User: The target is the mRNA interferase RelE/StbE from Nitrosomonas.

Target sequence: MTYSVSIKQSALKSLKNIAHEDRLRIIAAIDQLKVSPTAGGVLKGEYSGLRRIRIGSYRVVYEIHDKKLTVLVIRIGHRREIYRRI

Starting nanobody, numbered sequentially along the chain: EVQLQASGGGFVQPGGSLRLSCAASGAISNVLAMGWFRQAPGKEREFVSAILLSSSGRHYYADSVKGRFTISRDNSKNTVYLQMNSLRAEDTATYYCAWVRALSPDDFKLYWGQGTQVTVSS

Structure prediction before any mutation:
Amino acid sequence: MTYSVSIKQSALKSLKNIAHEDRLRIIAAIDQLKVSPTAGGVLKGEYSGLRRIRIGSYRVVYEIHDKKLTVLVIRIGHRREIYRRI
Amino acid sequence: EVQLQASGGGFVQPGGSLRLSCAASGAISNVLAMGWFRQAPGKEREFVSAILLSSSGRHYYADSVKGRFTISRDNSKNTVYLQMNSLRAEDTATYYCAWVRALSPDDFKLYWGQGTQVTVSS
């Protein structure tokens, strides 16, 4: 079963500010969510309902829409900054 | 184990063309993307192009090479190519191929091949 992946414009903009070596790893990791949407750990508290994957010092925060078979990437950023505001 | 072999560099006049190749040996089921980077003397390594090896097949280019370089893949040989047209002196660099490999669902690592020299001079 394969999910589609959508990326919010704000997350895409953040991705373009990341160095290309890290950007390539992040893009590849996001693409893998098509076949492994539950790979990221579940977030709690004020981020309930979201998941995240880790790529070095970077995090990708996303949600899964199972009925639509869609993964929506909400935020991409450095681990120090990703959780300050969502 | 995946091993990377980059080849195809050489000397060429401005406006000329070269085709680089990067071949992976071994199983590539956990290799998610391939990329080309380059480094000129005294400069930092910079991104050139990349291709996802998944069914999406998306590819990316640095602005400096868009319209001149084309990345492609040979599905039967686990080989990625960089066709470089309209070469300029500023394209002179050592070109490296790299692979993104998933070590686990939450660990993605970039591996580097040997460099190949591209020299563009009149």
């Amino acid at each position: 079963m394969t999910y589609s992946v959508s990326i919010k414009q704000s997350a895409l903009k953040s991705l373009k500010n990341i160095a290309h070596e890290d950007r390539l790893r992040i893009i590849a990791a996001i693409d893998q969510l098509k076949v492994s949407p539950t790979a990221g750990g579940v977030l709690k508290g004020e981020y309930s309902g979201l998941r995240r994957i880790r790529i070095g010092s970077y995090r990708v925060v996303y949600e899964i829409h199972d009925k639509k078979l869609t993964v929506l990437v909400i935020r991409i950023g450095h681990r120090r900054e990703i959780y300050r505001r969502i | 184990e995946v091993q990377l072999q980059a080849s195809g560099g050489g000397f060429v006049q401005p406006g000329g063309s070269l085709r680089l190749s990067c071949a992976a040996s071994g199983a590539i089921s956990n290799v998610l993307a391939m990329g080309w980077f380059r480094q000129a003397p005294g400069k930092e390594r910079e991104f050139v192009s990349a291709i996802l090896l998944s069914s999406s097949g998306r590819h990316y280019y640095a602005d400096s090479v868009k319209g001149r370089f084309t990345i492609s893949r040979d599905n039967s040989k686990n080989t990625v190519y960089l066709q470089m047209n309209s070469l300029r002196a500023e394209d002179t660099a050592t070109y490296y191929c790299a692979w993104v490999r998933a070590l686990s669902p939450d660990d993605f690592k970039l591996y580097w091949g040997q460099g190949t020299q591209v020299t563009v001079s009149s």

All structures and binding outcomes here are computed, not measured.

Would you expect Ser54→Leu with Leu110→Phe to destabilise the binder–target complex?

Advisor: Yes, the complex is likely destabilised. In CDR2, Ser54 hydrogen-bonds to target Asp31, whereas leucine only rests against target Gln32. In CDR3, Phe110 keeps leucine's contacts with target Glu21 and Arg25 and adds Leu24. The lost hydrogen bond may outweigh the extra packing, though neither replacement is tested alone. The starting design remains the reference.

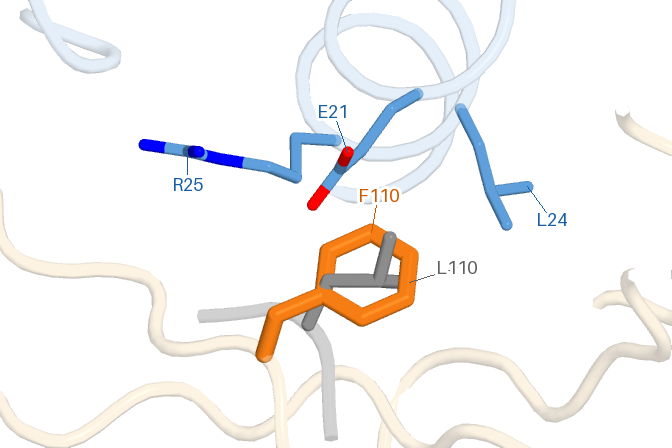
Leu110→Phe beside target Glu21, Leu24 and Arg25, with the old side chain gray, the new one orange and target residues blue. These views use one predicted model apiece and draw its polar contacts as dashes; the text counts only contacts that most of the models share.

User: Does Asn30→Arg with Ser104→Gly improve binding?

Advisor: No, predicted binding is about the same. Neither position 30 in CDR1 nor 104 in CDR3 makes steady contact with the target, before or after. The reference stands.

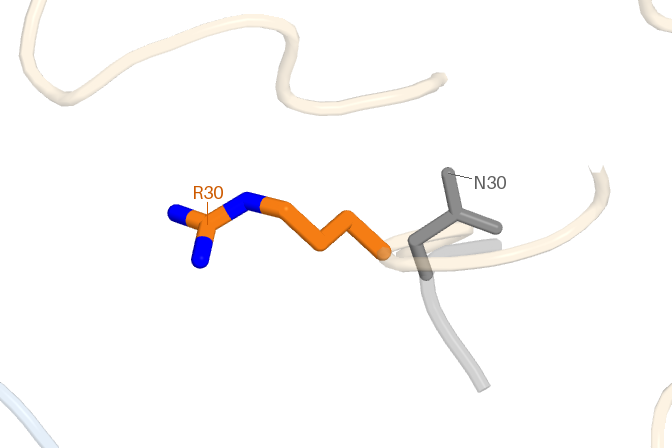
Asn30→Arg, with no target residue close enough to draw.

User: How do Ala33→Tyr, Gly35→Arg and Phe108→Asp together change binding?

Advisor: They erode predicted binding severely, leaving no reliable pose, and are dropped. Ala33 and Gly35 in CDR1 both graze target Leu24, so large side chains may not fit. Phe108 in CDR3 lies against target Ala29 and Ile55, a nonpolar patch ill suited to aspartate. Any of the three could be responsible.

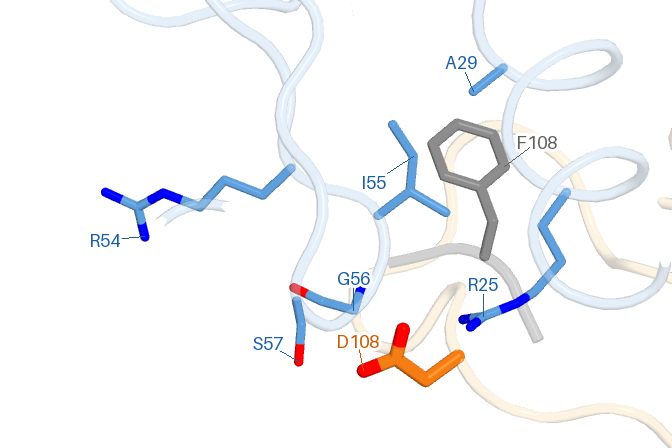
Phe108→Asp overlaid on the earlier pose, near target Arg25, Ala29, Arg54 and Ile55.

User: Would you expect Asp106→Trp to destabilise the complex?

Advisor: No, the complex is likely stabilised, and this design becomes the reference. Asp106 in CDR3 forms a salt bridge and a backbone hydrogen bond with target Arg54. Tryptophan instead lies against target Ala29, Gln32, Leu33, Ala39 and Ile53, and burying its broad ring plausibly repays the lost polar bonds. The nanobody's framework also gains contacts with target His20 and Leu24, although Phe108 loses its backbone hydrogen bond to target Arg25.

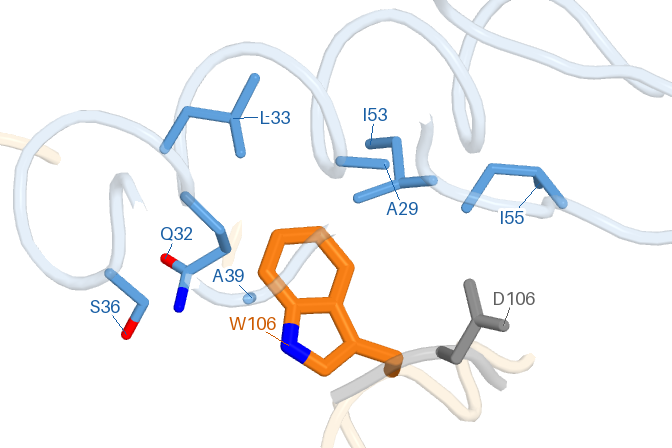
Asp106→Trp among target Ala29, Gln32, Leu33, Ala39 and Ile53.

User: Is the design with Leu52→Gly, Arg58→Leu and Phe108→Trp an improvement?

Advisor: Yes, a predicted improvement, and all three carry into the new reference. In CDR2, Gly52 gives up leucine's packing on target Ile27 and Asp31. Arg58 hydrogen-bonds to the backbone of target Val5, whereas Leu58 settles against target Ile30, Asp31 and Lys34 and bonds to Asp31 through its own backbone. Trp108 covers target Arg25, Ala28 and Ala29 and restores the backbone bond to Arg25. A closer fit along the target helix seems likely, but this design cannot apportion the credit.

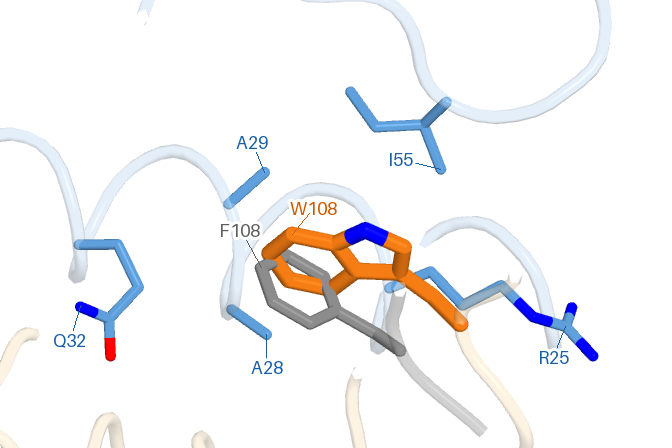
Phe108→Trp beside target Arg25, Ala28, Ala29, Gln32 and Ile55.

User: What do Gly35→Tyr, Gly52→Ala and Gly57→Asp do to binding?

Advisor: They sharply erode predicted binding, with no dependable pose, so the reference stays. Gly35 sits at the edge of target Leu24, Gly52 near target Asp31, and Gly57 near target Asp31 and Lys34. Added side chains could crowd these spots or strain the backbone, and Asp57 might repel the target's aspartate.

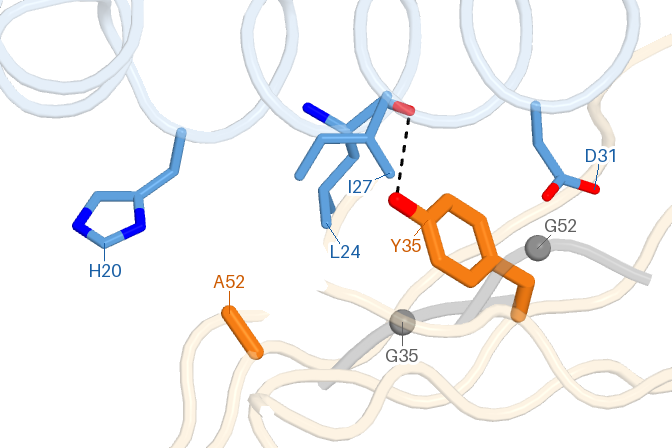
Gly35→Tyr and Gly52→Ala near target His20, Leu24, Ile27 and Asp31.

User: Would Asp107→Pro destabilise the complex?

Advisor: No, stability likely stays about the same. Asp107 in CDR3 has no steady partner, and proline only brushes target Arg25. Neighbouring Trp106 trades target Arg54 for Arg25 and Ile55, while Val100 loses its packing. The rearrangement brings no clear gain and is not kept.

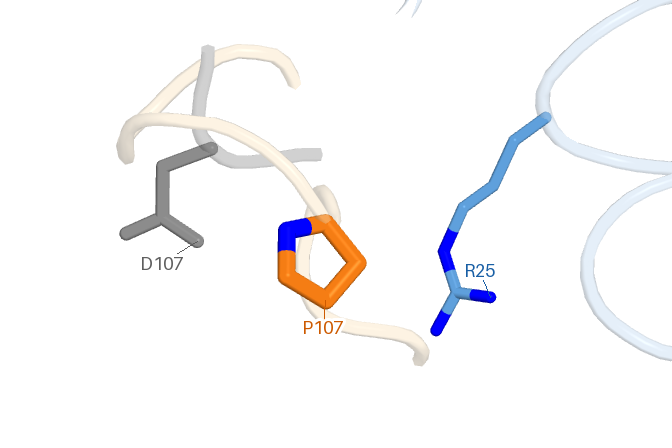
Asp107→Pro near target Arg25, with the old binder overlaid on the new pose.

User: Does combining Gly35→Arg, Ser56→Gly and Pro105→Phe improve binding?

Advisor: No, it is a large predicted regression, with no trustworthy pose, and is discarded. Arginine again puts a long, charged side chain beside target Leu24. Ser56 in CDR2 bonds to target Lys34 through its backbone, which glycine could also do, and Pro105 in CDR3 only skims target Arg54. Position 35 is the recurring suspect, though loop shape may also suffer.

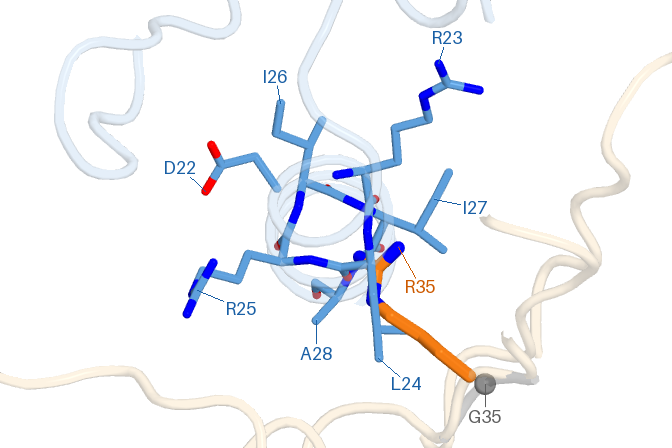
Gly35→Arg overlaid on the earlier pose, near target Arg23, Leu24, Ile27 and Ala28.

User: How do Ser56→Gln and Ala98→Tyr change binding?

Advisor: They erode predicted binding heavily, and neither is kept. No convincing pose emerges. Glutamine could in principle preserve the backbone bond to target Lys34. Ala98, at the base of CDR3, just reaches target Leu24 and may lack room for a ring.

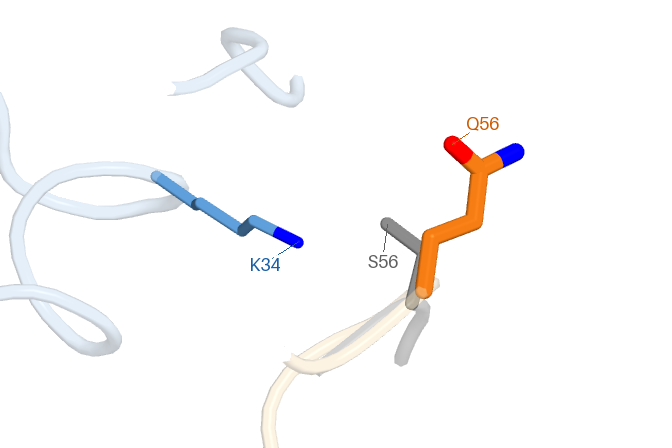
Ser56→Gln beside target Lys34.

User: Would you expect Gly35→Arg, Ser54→Lys and Leu58→Met to destabilise the complex?

Advisor: Yes, it is likely much less stable, and its pose is unresolved. Besides possible crowding at position 35, the design removes the Ser54 hydroxyl that bonds to target Asp31 and alters the side chain fitted against target Ile30 and Lys34. These effects cannot be separated, and the reference holds.

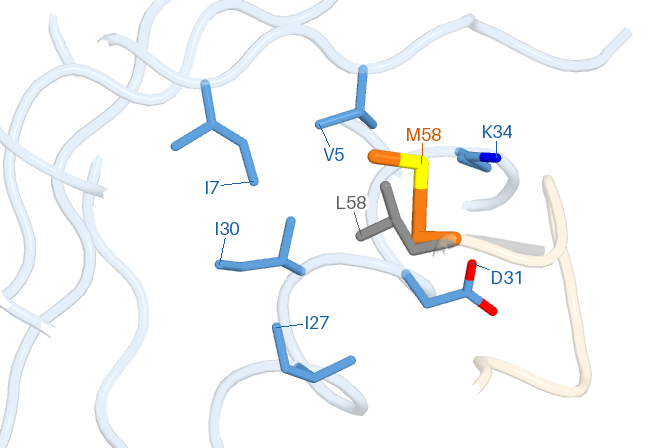
Leu58→Met overlaid on the earlier pose, near target Ile27, Ile30, Asp31 and Lys34.

User: Is Gly35→Pro with Val100→Thr an improvement?

Advisor: No, it is a steep predicted regression without a reliable pose, so both are dropped. Proline may distort the strand at position 35, while threonine puts a hydroxyl where Val100 in CDR3 meets nonpolar target Leu24 and Ala28. Every design replacing Gly35 fares very poorly, though always with other replacements present.

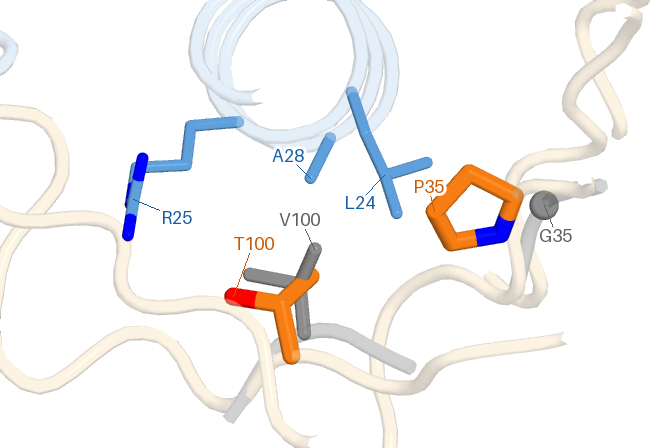
Val100→Thr and Gly35→Pro overlaid on the earlier pose, near target Leu24, Arg25 and Ala28.

User: How do Leu53→Tyr and Ser56→Ala affect binding?

Advisor: They leave predicted binding roughly as is. These CDR2 positions hydrogen-bond through their backbones, 53 to target Asp31 and 56 to target Lys34. Both bonds survive, which probably explains the tolerance. The reference is unchanged.

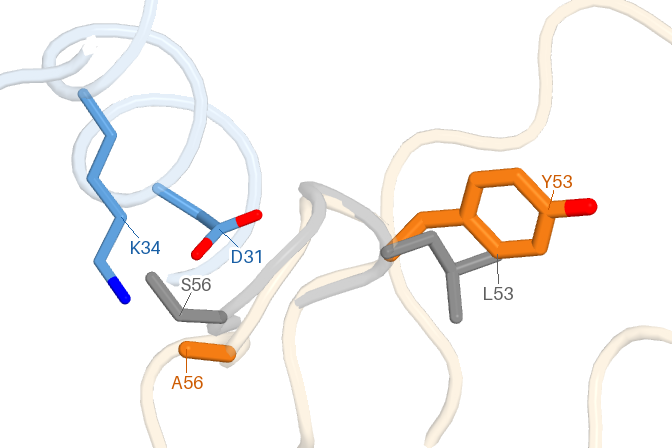
Ser56→Ala and Leu53→Tyr beside target Asp31 and Lys34.

User: Would Ala98→Phe alone destabilise the complex?

Advisor: Yes, it is likely severely destabilised, with no credible pose, so alanine stays. Here one replacement suffices, suggesting that an aromatic ring does not fit beside target Leu24 or within the nanobody's own fold. That could also explain the design containing Tyr98.

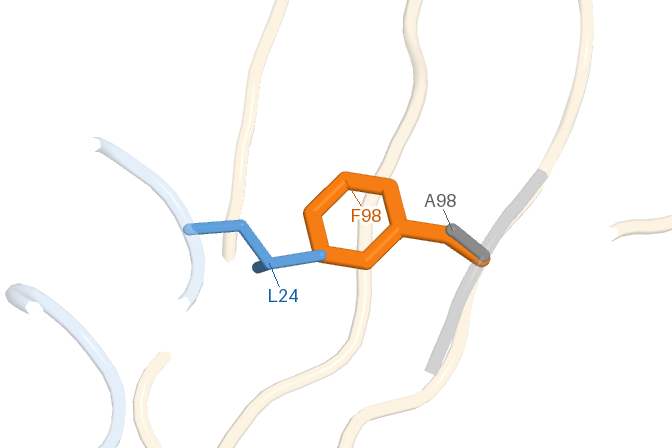
Ala98→Phe overlaid on the earlier pose, beside target Leu24.

User: Does Val100→Leu improve binding?

Advisor: No, predicted binding is neither clearly better nor worse. Leucine leans on target Arg25 instead of Leu24 and Ala28, and Trp108 loses its backbone bond to that arginine. The longer side chain is accommodated without evident benefit, so valine stays.

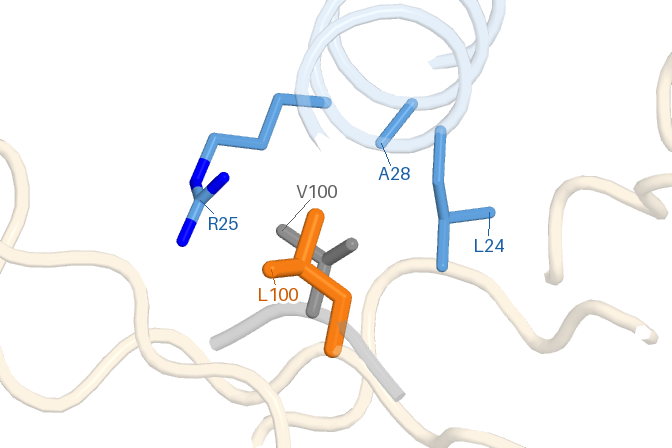
Val100→Leu near target Leu24, Arg25 and Ala28.

User: Briefly, how does Leu58→Arg change binding?

Advisor: It greatly erodes predicted binding and shifts the pose. Arginine touches target Ile7, abandoning leucine's packing on target Ile30, Asp31 and Lys34 and its backbone bond to Asp31. Nanobody Ala50 and Tyr60 also lose their hold on target Ile27 and Leu12, respectively. A positive charge near target Lys34 may be unwelcome. Arginine is the starting residue, so this reversal shows how much the current reference relies on Leu58, which stays.

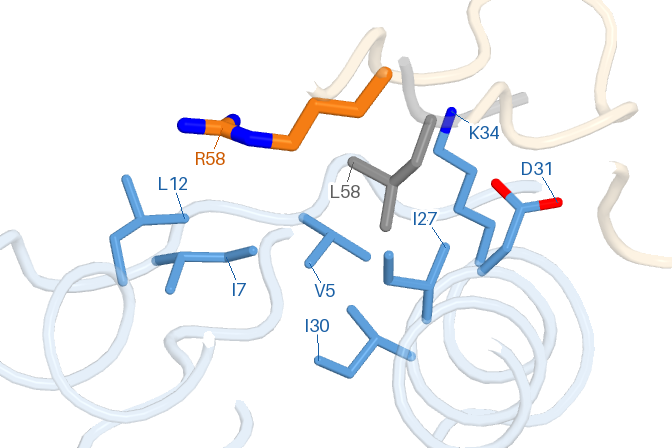
Leu58→Arg near target Ile7, Ile30, Asp31 and Lys34.

User: Would you expect Asn30→Gly with Trp106→Asp to destabilise the complex?

Advisor: No, the complex is likely stabilised, and this design becomes the reference. Position 30 still makes no steady contact. In the outgoing reference, Trp106 touches only target Arg54, having left its earlier patch, and aspartate turns that contact into a salt bridge. Trp108 also gains target Ile55, and framework Glu44 hydrogen-bonds to target His20. The better residue at 106 may therefore depend on its neighbours, though Gly30 could contribute too.

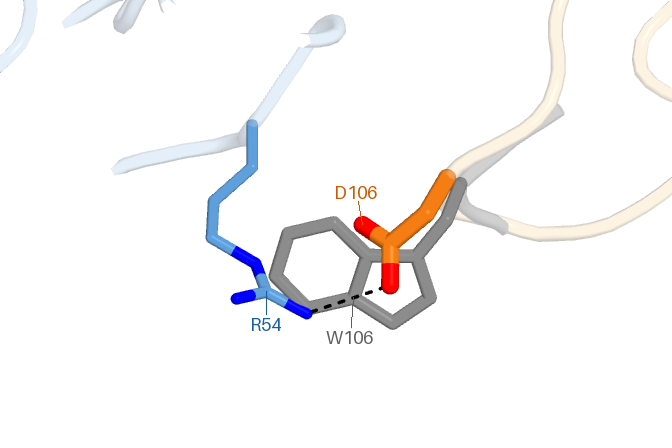
Trp106→Asp beside target Arg54.

User: Is Leu103→Arg an improvement?

Advisor: No, predicted binding hardly changes. Neither side chain at this CDR3 position engages the target steadily, so the added charge finds no partner there. The reference stands.

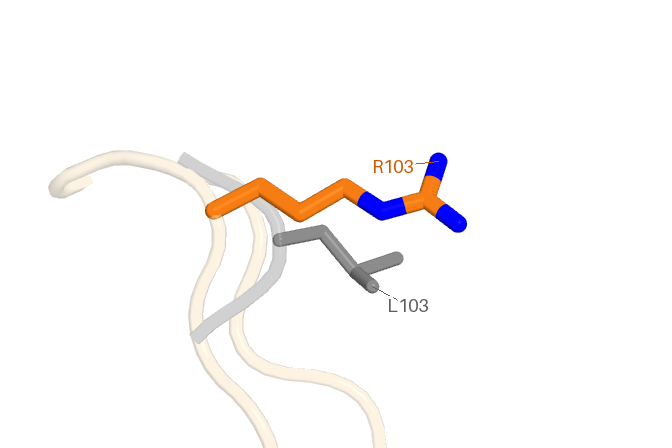
Leu103→Arg, with no target residue close enough to draw.

User: What does Ser104→Gly do on its own?

Advisor: It leaves predicted binding essentially as is, and is not kept. Neither residue has a lasting target contact, consistent with the earlier neutral pairing with Asn30→Arg.

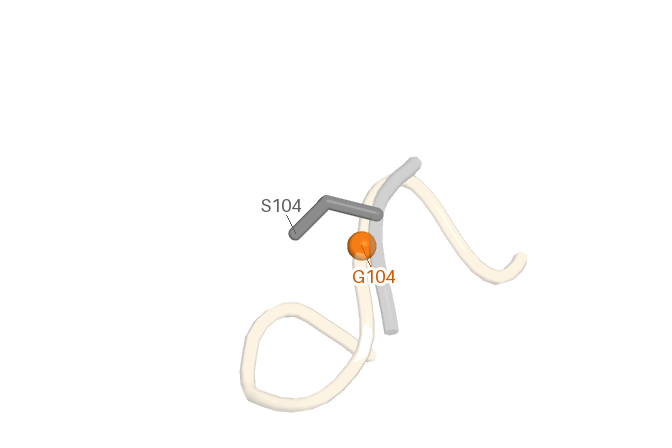
Ser104→Gly, with no target residue close enough to draw.

User: Which design is best overall?

Advisor: The current reference, which carries Asn30→Gly, Leu52→Gly, Arg58→Leu and Phe108→Trp, with position 106 back at aspartate. It is predicted to bind far better than the start, with a confidently modelled interface.

Its sequence is: EVQLQASGGGFVQPGGSLRLSCAASGAISGVLAMGWFRQAPGKEREFVSAIGLSSSGLHYYADSVKGRFTISRDNSKNTVYLQMNSLRAEDTATYYCAWVRALSPDDWKLYWGQGTQVTVSS

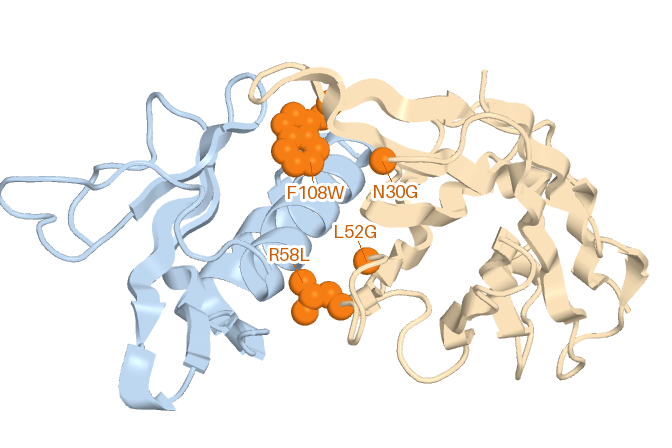
The whole final complex, with the target pale blue, the binder pale orange and side chains that differ from the start as orange spheres.

User: What does this target want from a binder?

Advisor: The predictions favor close cover of the target's helical surface from His20 to Lys34. Nanobody Leu58 supplies a nonpolar side chain against target Ile30 and Lys34, and Trp108 a broad ring over target Arg25, Ala28, Ala29 and Ile55. Framework Phe37 and Phe47 join Val100 and Leu110 around target Leu24, while Tyr60 covers target Leu12, Leu15 and Ile27.

They also favor polar partners around that packing: Ser54 and the CDR2 backbone for target Asp31, and Asp63 for target Lys16. Position 106 can use tryptophan when it reaches the patch around target Leu33, but the best design pairs aspartate with target Arg54.

The predictions argue against aromatic bulk at nanobody position 98 and arginine at 58, and, less directly, against replacing Gly35 or Ser54. The replacements tried at 53, 56, 103, 104 and 107 make little predicted difference when the rest of the interface is left alone.